Designing an antibody Fv against a putative transcriptional regulator

The target is a putative transcriptional regulator from Thermoanaerobacteraceae: MKNTKRINLIRIRKNNGLKVKDIANLLGISMSHYYKIEEGIRNPNLETSIKLSKILGSTIEELFSIDKLDDSSQKAV

The starting antibody Fv is: VH: EVQLQESGAELMKPGASVKISCKATGYDFKDDDIEWIKQRPGHSLEWIGEIDPGDGQKYYNEKVKGKVTFTADASSNTAYMQLSSLTSEDSAVYYCARDEQGDFYWGQGTTLTVSS VL: DIELTQSPATLSVTPGDSVSLSCRASQSVGNSLHWYQQKSHESPRLLIKYASSLESGIPSRFSGSGSGTDFTLSINSVETEDFGVYFCQQGKSQNITFGGGTKLDIK

This is the structural model for those sequences.
């Protein structure tokens, strides 16, 4: 069992058909840096978070929240 | 074949500075972080820190704050570690390693000897 | 920091013996634990990644198991080329740490 993984981020990336290399290139960071973000070892800075939201078509809250029922999808409304 | 070639052994006096190089071949240098690890004789391995060669972000072990500086040069596929204010405690083998999603591929090591 | 404790410190065996080496983490690392072999005057060599995944080119007599805090490296039928120091490394935290190592000696 893997702990602290950002399961929502991983799922949404895969649903967008993107490999780790693809999204790292789009972000301008190394694959290992991006991997550490997915594993919860490293938090993205604001700029990287905004790029990630645009690339994946999801809110920052959706990408980085823990998904039980998640939902923080009501955060705006 | 992935290879990390480190610079040669160094004999230094206390108080000096040294810059160790790590040249990467066989993969896209910007794809993976470069890790730096210290091994003193008879001791375990100690993580010094890492650099993202894509954007130059650096992360240091708190224990080496102020001692160590990382840089990376994408045009030469080379990462560098500078150690300042050398003491006998800095005598060790220093490894660079390519971090491929948690898998480390190690250079041959650079032996640093600091003697008065 | 996540402390990794390896045991035993030294293990003396005869070629052909099967052995198990232990690594215990001070807090859960999930499966983010890797095993290395280091021979005298050489850089470390990755054997097992993510607790149980055998690195390409490593003989199948090596295997890894465990998760969370307790991990084991197993060597089935030790060969003379297997003698050296084995250490574990966790990659769960930003501050990567290594175990103290287990020396595998010929009896």
């Amino acid at each position: 069992m893997k702990n602290t993984k950002r399961i929502n981020l991983i799922r949404i990336r895969k649903n967008n058909g993107l490999k780790v290399k693809d999204i790292a290139n789009l972000l301008g960071i190394s694959m290992s840096h991006y991997y550490k973000i997915e594993e919860g070892i490293r938090n993205p800075n604001l700029e990287t978070s905004i790029k990630l939201s645009k690339i994946l078509g999801s809110t920052i809250e959706e990408l980085f929240s823990i998904d039980k029922l998640d939902d923080s999808s009501q955060k705006a409304v | 074949e992935v290879q990390l070639q480190e610079s040669g052994a160094e004999l230094m006096k206390p108080g000096a500075s040294v810059k160790i190089s790590c040249k990467a071949t066989g993969y896209d240098f910007k794809d993976d972080d470069i890790e730096w690890i210290k091994q003193r004789p008879g001791h375990s391995l100690e993580w010094i820190g890492e650099i993202d060669p894509g954007d130059g972000q650096k992360y240091y072990n708190e224990k080496v704050k102020g001692k160590v500086t990382f840089t990376a040069d994408a045009s030469s596929n080379t990462a560098y570690m500078q150690l300042s204010s050398l003491t006998s405690e800095d005598s060790a083998v220093y490894y660079c390693a390519r971090d491929e999603q948690g898998d480390f591929y190690w250079g041959q090591g650079t032996t640093l000897t600091v003697s008065s | 920091d996540i402390e990794l404790t390896q045991s035993p410190a030294t293990l003396s065996v005869t070629p052909g013996d099967s052995v198990s080496l232990s690594c215990r983490a001070s807090q859960s690392v999930g499966n983010s634990l890797h095993w290395y072999q280091q021979k005298s005057h050489e850089s470390p060599r990755l054997l097992i990644k993510y607790a149980s995944s055998l690195e390409s080119g490593i003989p199948s007599r090596f295997s890894g198991s465990g998760s969370g805090t307790d991990f084991t490296l197993s060597i089935n039928s030790v060969e003379t080329e297997d003698f050296g120091v084995y250490f574990c490394q966790q990659g769960k935290s930003q501050n990567i740490t290594f175990g103290g190592g287990t020396k595998l000696d010929i009896k």

Binder residues are marked HC (heavy chain) or LC (light chain), and unmarked residues belong to the target. Numbering is sequential along each chain. All structures and binding changes come from a structure prediction model's assessment of each interface, not from measurements.

The site includes the target's helical residues Lys21, Met31, Ser32, His33, Tyr35 and Lys36, and loop residues Ile29, Ser30, Ile41 and Arg42. In the starting design, our first baseline, HC Asp33, HC Glu35, HC Glu50 and HC Asp99 form salt bridges with Lys36, while LC Tyr50 hydrogen-bonds to Tyr35.

What happens when HC D32L/Q101E is combined with LC I96F? The variant is far more likely to bind, by the model, and becomes the baseline. In CDR-L3, LC Phe96 rests against Lys36 and Ile41, where isoleucine had no stable contact. HC residue 32 still only grazes the target, and HC residue 101 stays against Tyr35. The new aromatic packing is a plausible cause, but the three mutations are not tested separately.

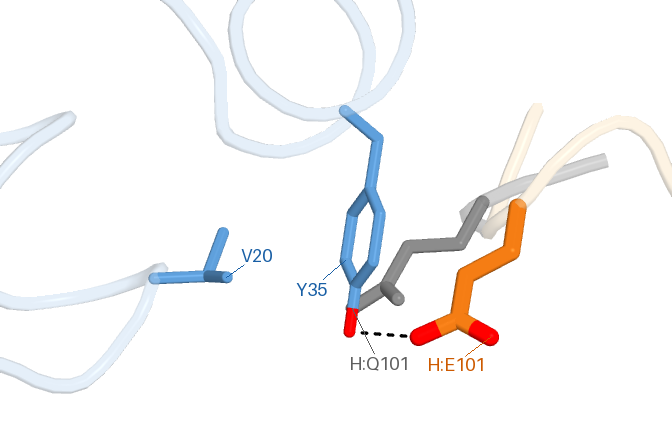
HC Q101E beside target Val20 and Tyr35, with the old side chain gray, the new one orange and target residues blue. Only one of the repeated predictions is pictured each time, with dashes for its possible hydrogen bonds; the description keeps to bonds found in a majority of the models.

How does HC G54I, in CDR-H2, fare? It is predicted to diminish binding and is dropped. Glycine only brushes Gly28, whereas isoleucine lies against Gly28, Ile29 and Ser30. Elsewhere, packing is lost between HC Glu50 and Lys36 and between HC Asp99 and Ser32, suggesting that the branched side chain gains peripheral contact by disturbing the center.

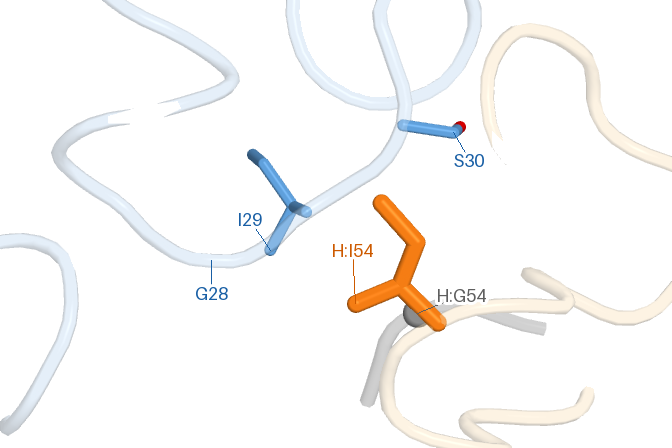
HC G54I with target Gly28, Ile29 and Ser30.

What does HC D33Q/D99W, spanning CDR-H1 and CDR-H3, do? It is predicted to diminish binding sharply, so the baseline stands. Both aspartates formed salt bridges with Lys36, and HC Asp33 also paired with Arg42. Glutamine offers Lys36 a neutral hydrogen bond, and tryptophan spreads over Ser32, Tyr35, Lys36 and Ile41. The added surface apparently cannot replace the charge pairing.

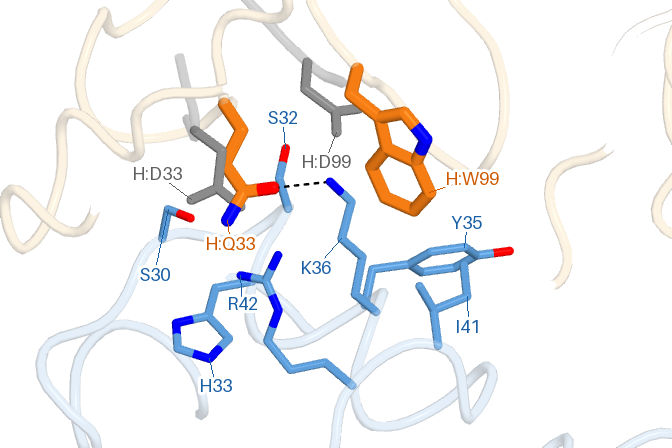
HC D33Q/D99W with target Ser32, Tyr35, Lys36, Ile41 and Arg42.

And HC D31L/D33G, both in CDR-H1? This variant is far less likely to bind, by the model, and is discarded. In the baseline, HC Asp31 holds Met31 through packing and a backbone hydrogen bond, while HC Asp33 engages Ser30, Ser32, His33, Lys36 and Arg42. The model cannot place the variant reliably, so there are no new contacts to interpret, though glycine has no side chain to take over the salt bridges.

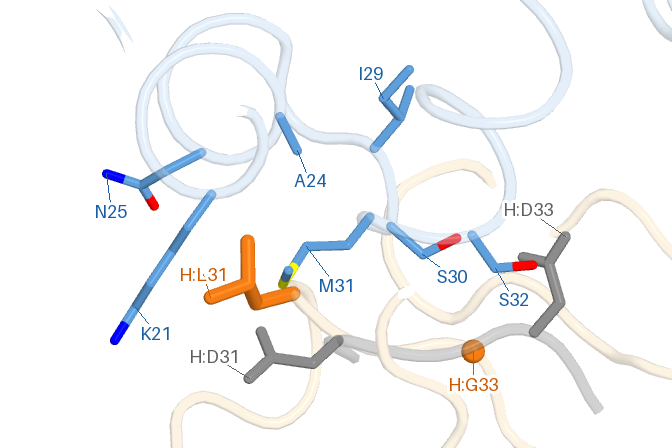
HC D31L/D33G with target Lys21, Ser30, Met31 and Ser32.

What follows from HC D52L/E101Y? The pair is predicted to diminish binding and is not kept. In CDR-H2, leucine touches His33 and Arg42 but gives up the aspartate's hydrogen bonds to His33 and the Ser30 backbone. The CDR-H3 tyrosine reaches beyond Tyr35 to Met31 and Ser32, while HC Asp33 loses its bridge to Arg42. The polar losses may outweigh the gains, though either mutation could be responsible.

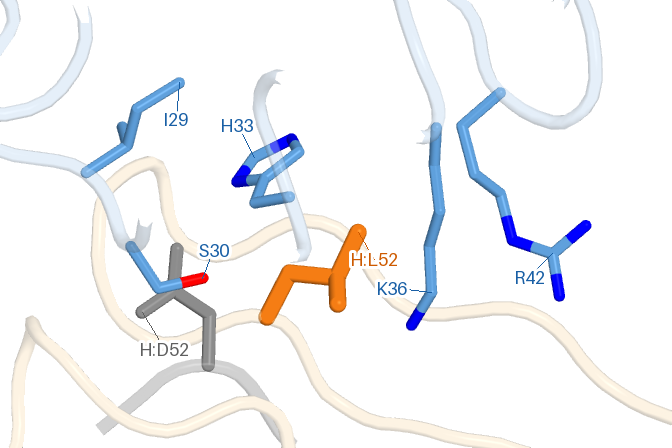
HC D52L with target Ile29, Ser30, His33 and Arg42.

Suppose HC D33Y is paired with LC G91M: what then? The result is much less likely to bind, by the model, and the baseline holds. Tyrosine lies against Lys36 and hydrogen-bonds to Arg42, replacing salt bridges to both, and HC Glu35 also loses its bridge to Lys36. LC Met91 reaches Tyr35, where glycine only skimmed Ile41. Lost charge pairing is again the likely cost.

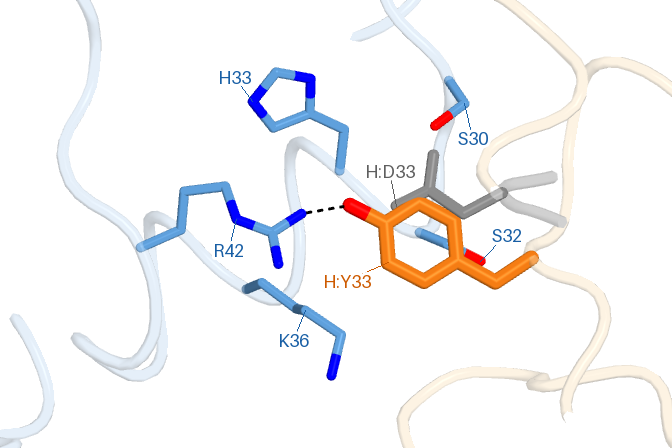
HC D33Y with target Ser32, His33, Lys36 and Arg42.

What is the effect of HC E35L with LC Q94E? Predicted binding is about the same, and the baseline stays. HC Leu35 loses the glutamate's salt bridge to Lys36, but LC Glu94 forms bridges to Lys36 and Arg42 while keeping contact with Ile41. One reading is that an acid on the light chain compensates for one removed from the heavy chain.

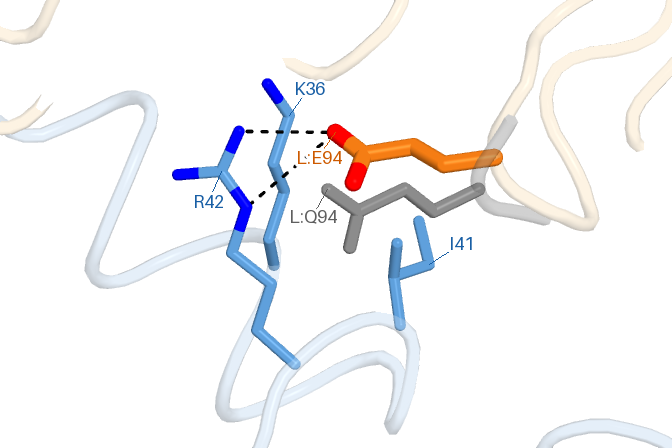
LC Q94E with target Lys36, Ile41 and Arg42.

How does HC E101T compare? It is about as likely to bind, by the model, and is not adopted. Threonine keeps the contact with Tyr35 and adds Ile41, while some packing on Ser32 and Lys36 disappears elsewhere. This CDR-H3 position does not seem to need a negative charge.

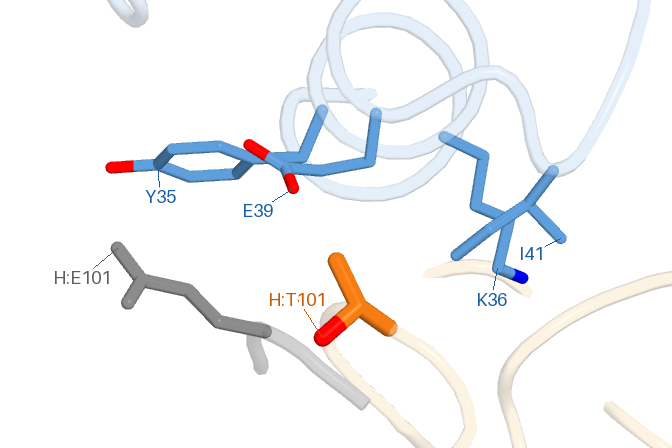
HC E101T with target Tyr35, Lys36, Glu39 and Ile41.

What about HC L32M, in CDR-H1? It is predicted to diminish binding, so leucine stays. Methionine settles against Met31, whereas leucine only grazes Ser30, Met31 and Ser32. The contacts do not explain the decline.

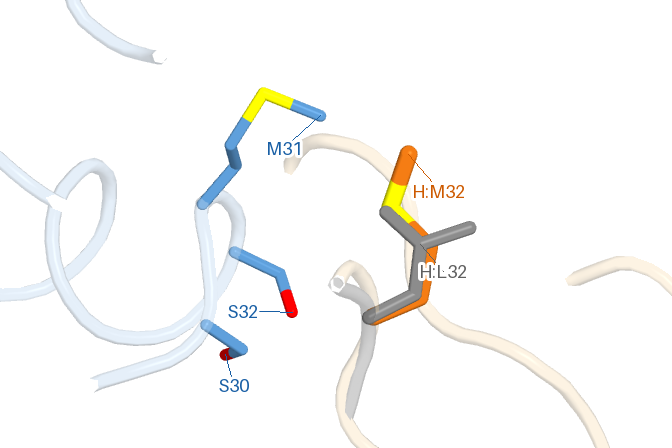
HC L32M with target Ser30, Met31 and Ser32.

What does HC D33Y do alone? It is predicted to diminish binding greatly and is rejected. Tyrosine preserves the backbone hydrogen bond to Ser32, but the aspartate's hydrogen bond to Ser30 and bridges to Lys36 and Arg42 vanish, as does the bridge from HC Glu35. This mutation thus suffices for a large loss without LC G91M, probably because a bulky neutral ring disrupts the acids around Lys36.

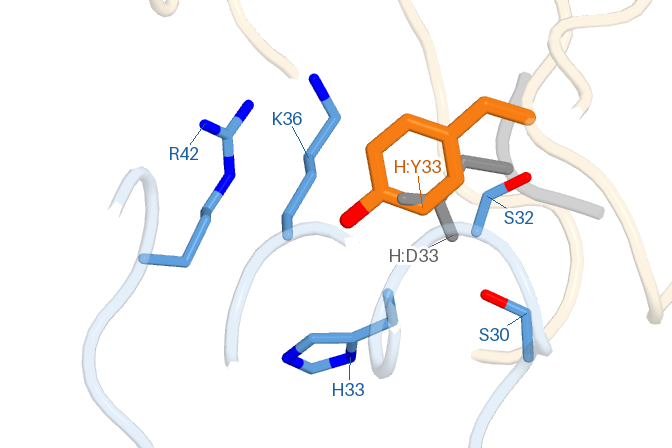
HC D33Y with target Ser30, Ser32, His33, Lys36 and Arg42.

Where does HC G102L, in CDR-H3, lead? It is predicted to boost binding and joins the baseline. Glycine made no lasting contact, while leucine fits against Tyr35, Lys36 and Ile41 without displacing other contacts. An aromatic ring, a lysine's hydrocarbon stem and an isoleucine offer a nonpolar patch, which leucine appears to cover while leaving the salt bridges intact.

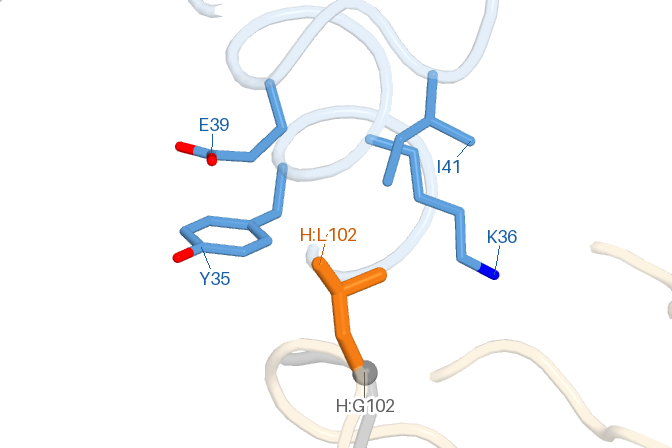
HC G102L with target Tyr35, Lys36, Glu39 and Ile41.

What comes of HC D55S with LC K92E? The variant is more likely to bind, by the model, and both mutations carry forward. HC Ser55 rests on Ile29 as the aspartate did, and LC residue 92 remains at the fringe near Asn3 and Ile41. HC Gln57 now meets His33, and LC Gln94 trades packing against Ile41 for a backbone hydrogen bond to Arg42. The benefit may be indirect and cannot be assigned to either mutation.

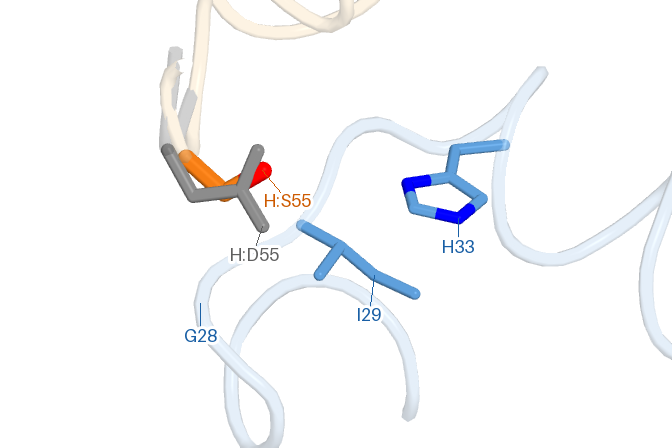
HC D55S with target Gly28, Ile29 and His33.

How does the model judge HC D28T/G54A? Predicted binding is essentially unchanged, and neither mutation is kept. HC residue 28 has no stable target contact in either form. HC Ala54 touches Ile29, where glycine brushed Gly28. A methyl group seems tolerable here, although the larger isoleucine was unfavorable.

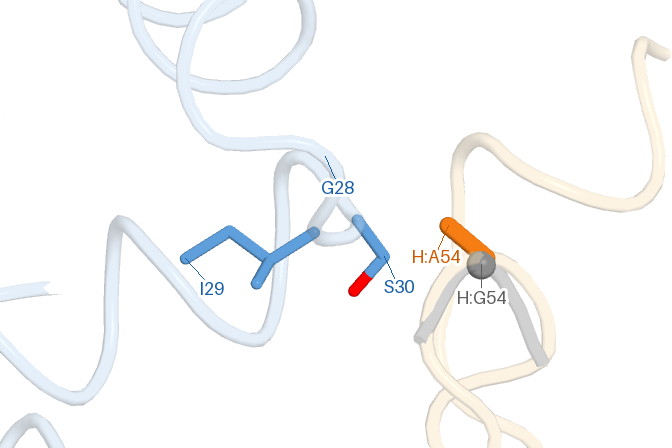
HC G54A with target Gly28, Ile29 and Ser30.

What does LC E92H/Q94D, in CDR-L3, bring? The variant is about equally likely to bind, by the model, so the baseline remains. Histidine reaches Lys2, where glutamate had only glancing contacts. Aspartate keeps the backbone hydrogen bond to Arg42 and adds contact with Ile41. These extra contacts appear to count for little.

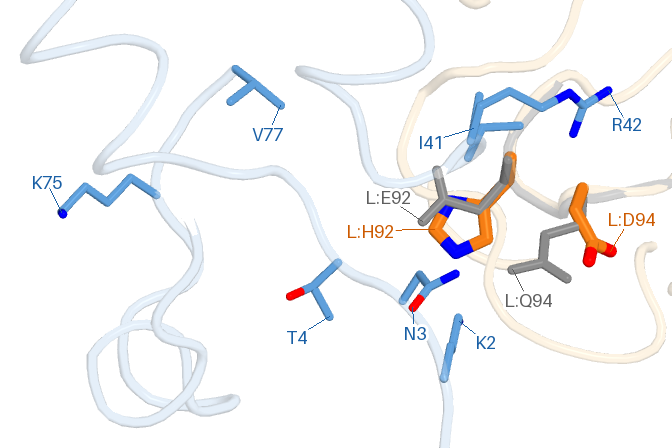
LC E92H/Q94D with target Lys2, Asn3, Ile41 and Arg42.

And LC G91V/E92K, in the same loop? Predicted binding holds level, and the baseline is retained. Before and after, both positions only skim Ile41, with LC residue 92 also near Asn3. Restoring lysine has no evident cost alongside valine, which cautions against crediting the earlier gain to LC Glu92 alone.

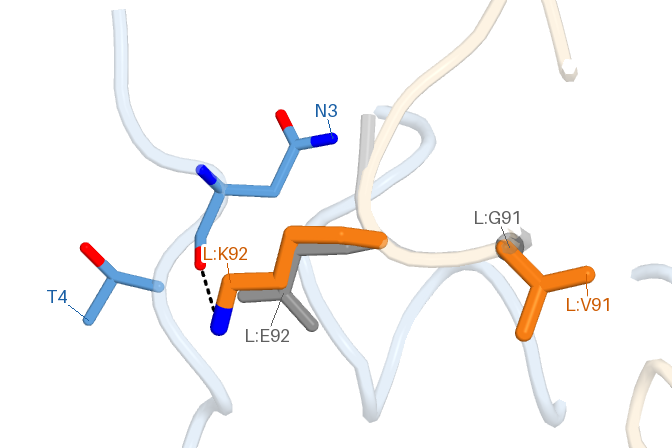
LC G91V/E92K with target Asn3 and Thr4.

What happens with HC D33T and LC F96D together? They are predicted to diminish binding severely and are set aside. Threonine makes a hydrogen bond to Lys36 in place of a salt bridge, and LC Asp96 loses the phenylalanine's packing against Lys36 and Ile41. Lys36 therefore loses a charged partner and a nonpolar neighbor at once, and either loss may contribute.

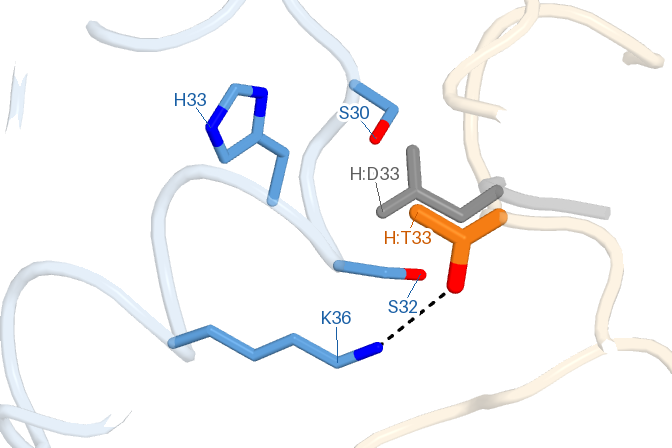
HC D33T with target Ser30, Ser32, His33 and Lys36.

The best design overall carries HC D32L/D55S/Q101E/G102L and LC K92E/I96F. Its interface is confidently predicted, and it is far more likely to bind than the start, by the model. Its sequence is: VH: EVQLQESGAELMKPGASVKISCKATGYDFKDLDIEWIKQRPGHSLEWIGEIDPGSGQKYYNEKVKGKVTFTADASSNTAYMQLSSLTSEDSAVYYCARDEELDFYWGQGTTLTVSS VL: DIELTQSPATLSVTPGDSVSLSCRASQSVGNSLHWYQQKSHESPRLLIKYASSLESGIPSRFSGSGSGTDFTLSINSVETEDFGVYFCQQGESQNFTFGGGTKLDIK

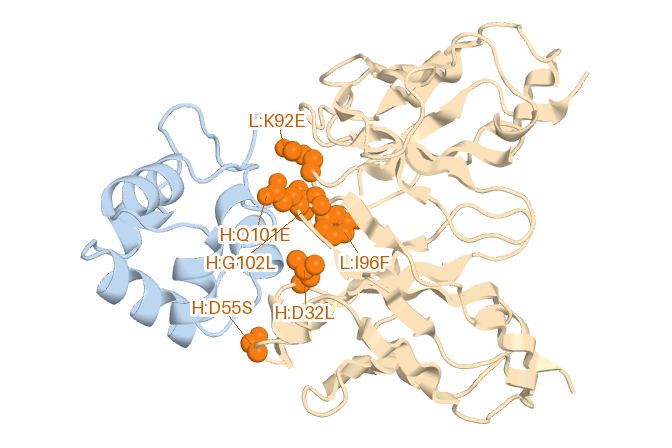
The final complex, with the target pale blue, the binder pale orange and the side chains that differ from the start as orange spheres.

The predictions favor a binder that meets Lys36 with both charge and nonpolar packing. HC Asp33, HC Glu35, HC Glu50 and HC Asp99 supply the acids, with HC Glu50 also bridging to Arg42. Hydrophobic HC Leu102 and LC Phe96 together cover the patch formed by Tyr35, Lys36 and Ile41, though only the leucine's benefit is shown in isolation. Around this center, HC Asp31 engages Lys21 and Met31, HC Asp52 hydrogen-bonds to Ser30 and His33, and LC Tyr50 hydrogen-bonds to Tyr35.

Above all, the predictions favor keeping HC Asp33, since every variant that replaces it fares far worse. They also favor a small residue at HC 54 and leucine over methionine at HC 32, while HC 101, LC 92 and LC 94 allow some variety. They argue against adding bulk at the expense of the central salt bridges and hydrogen bonds.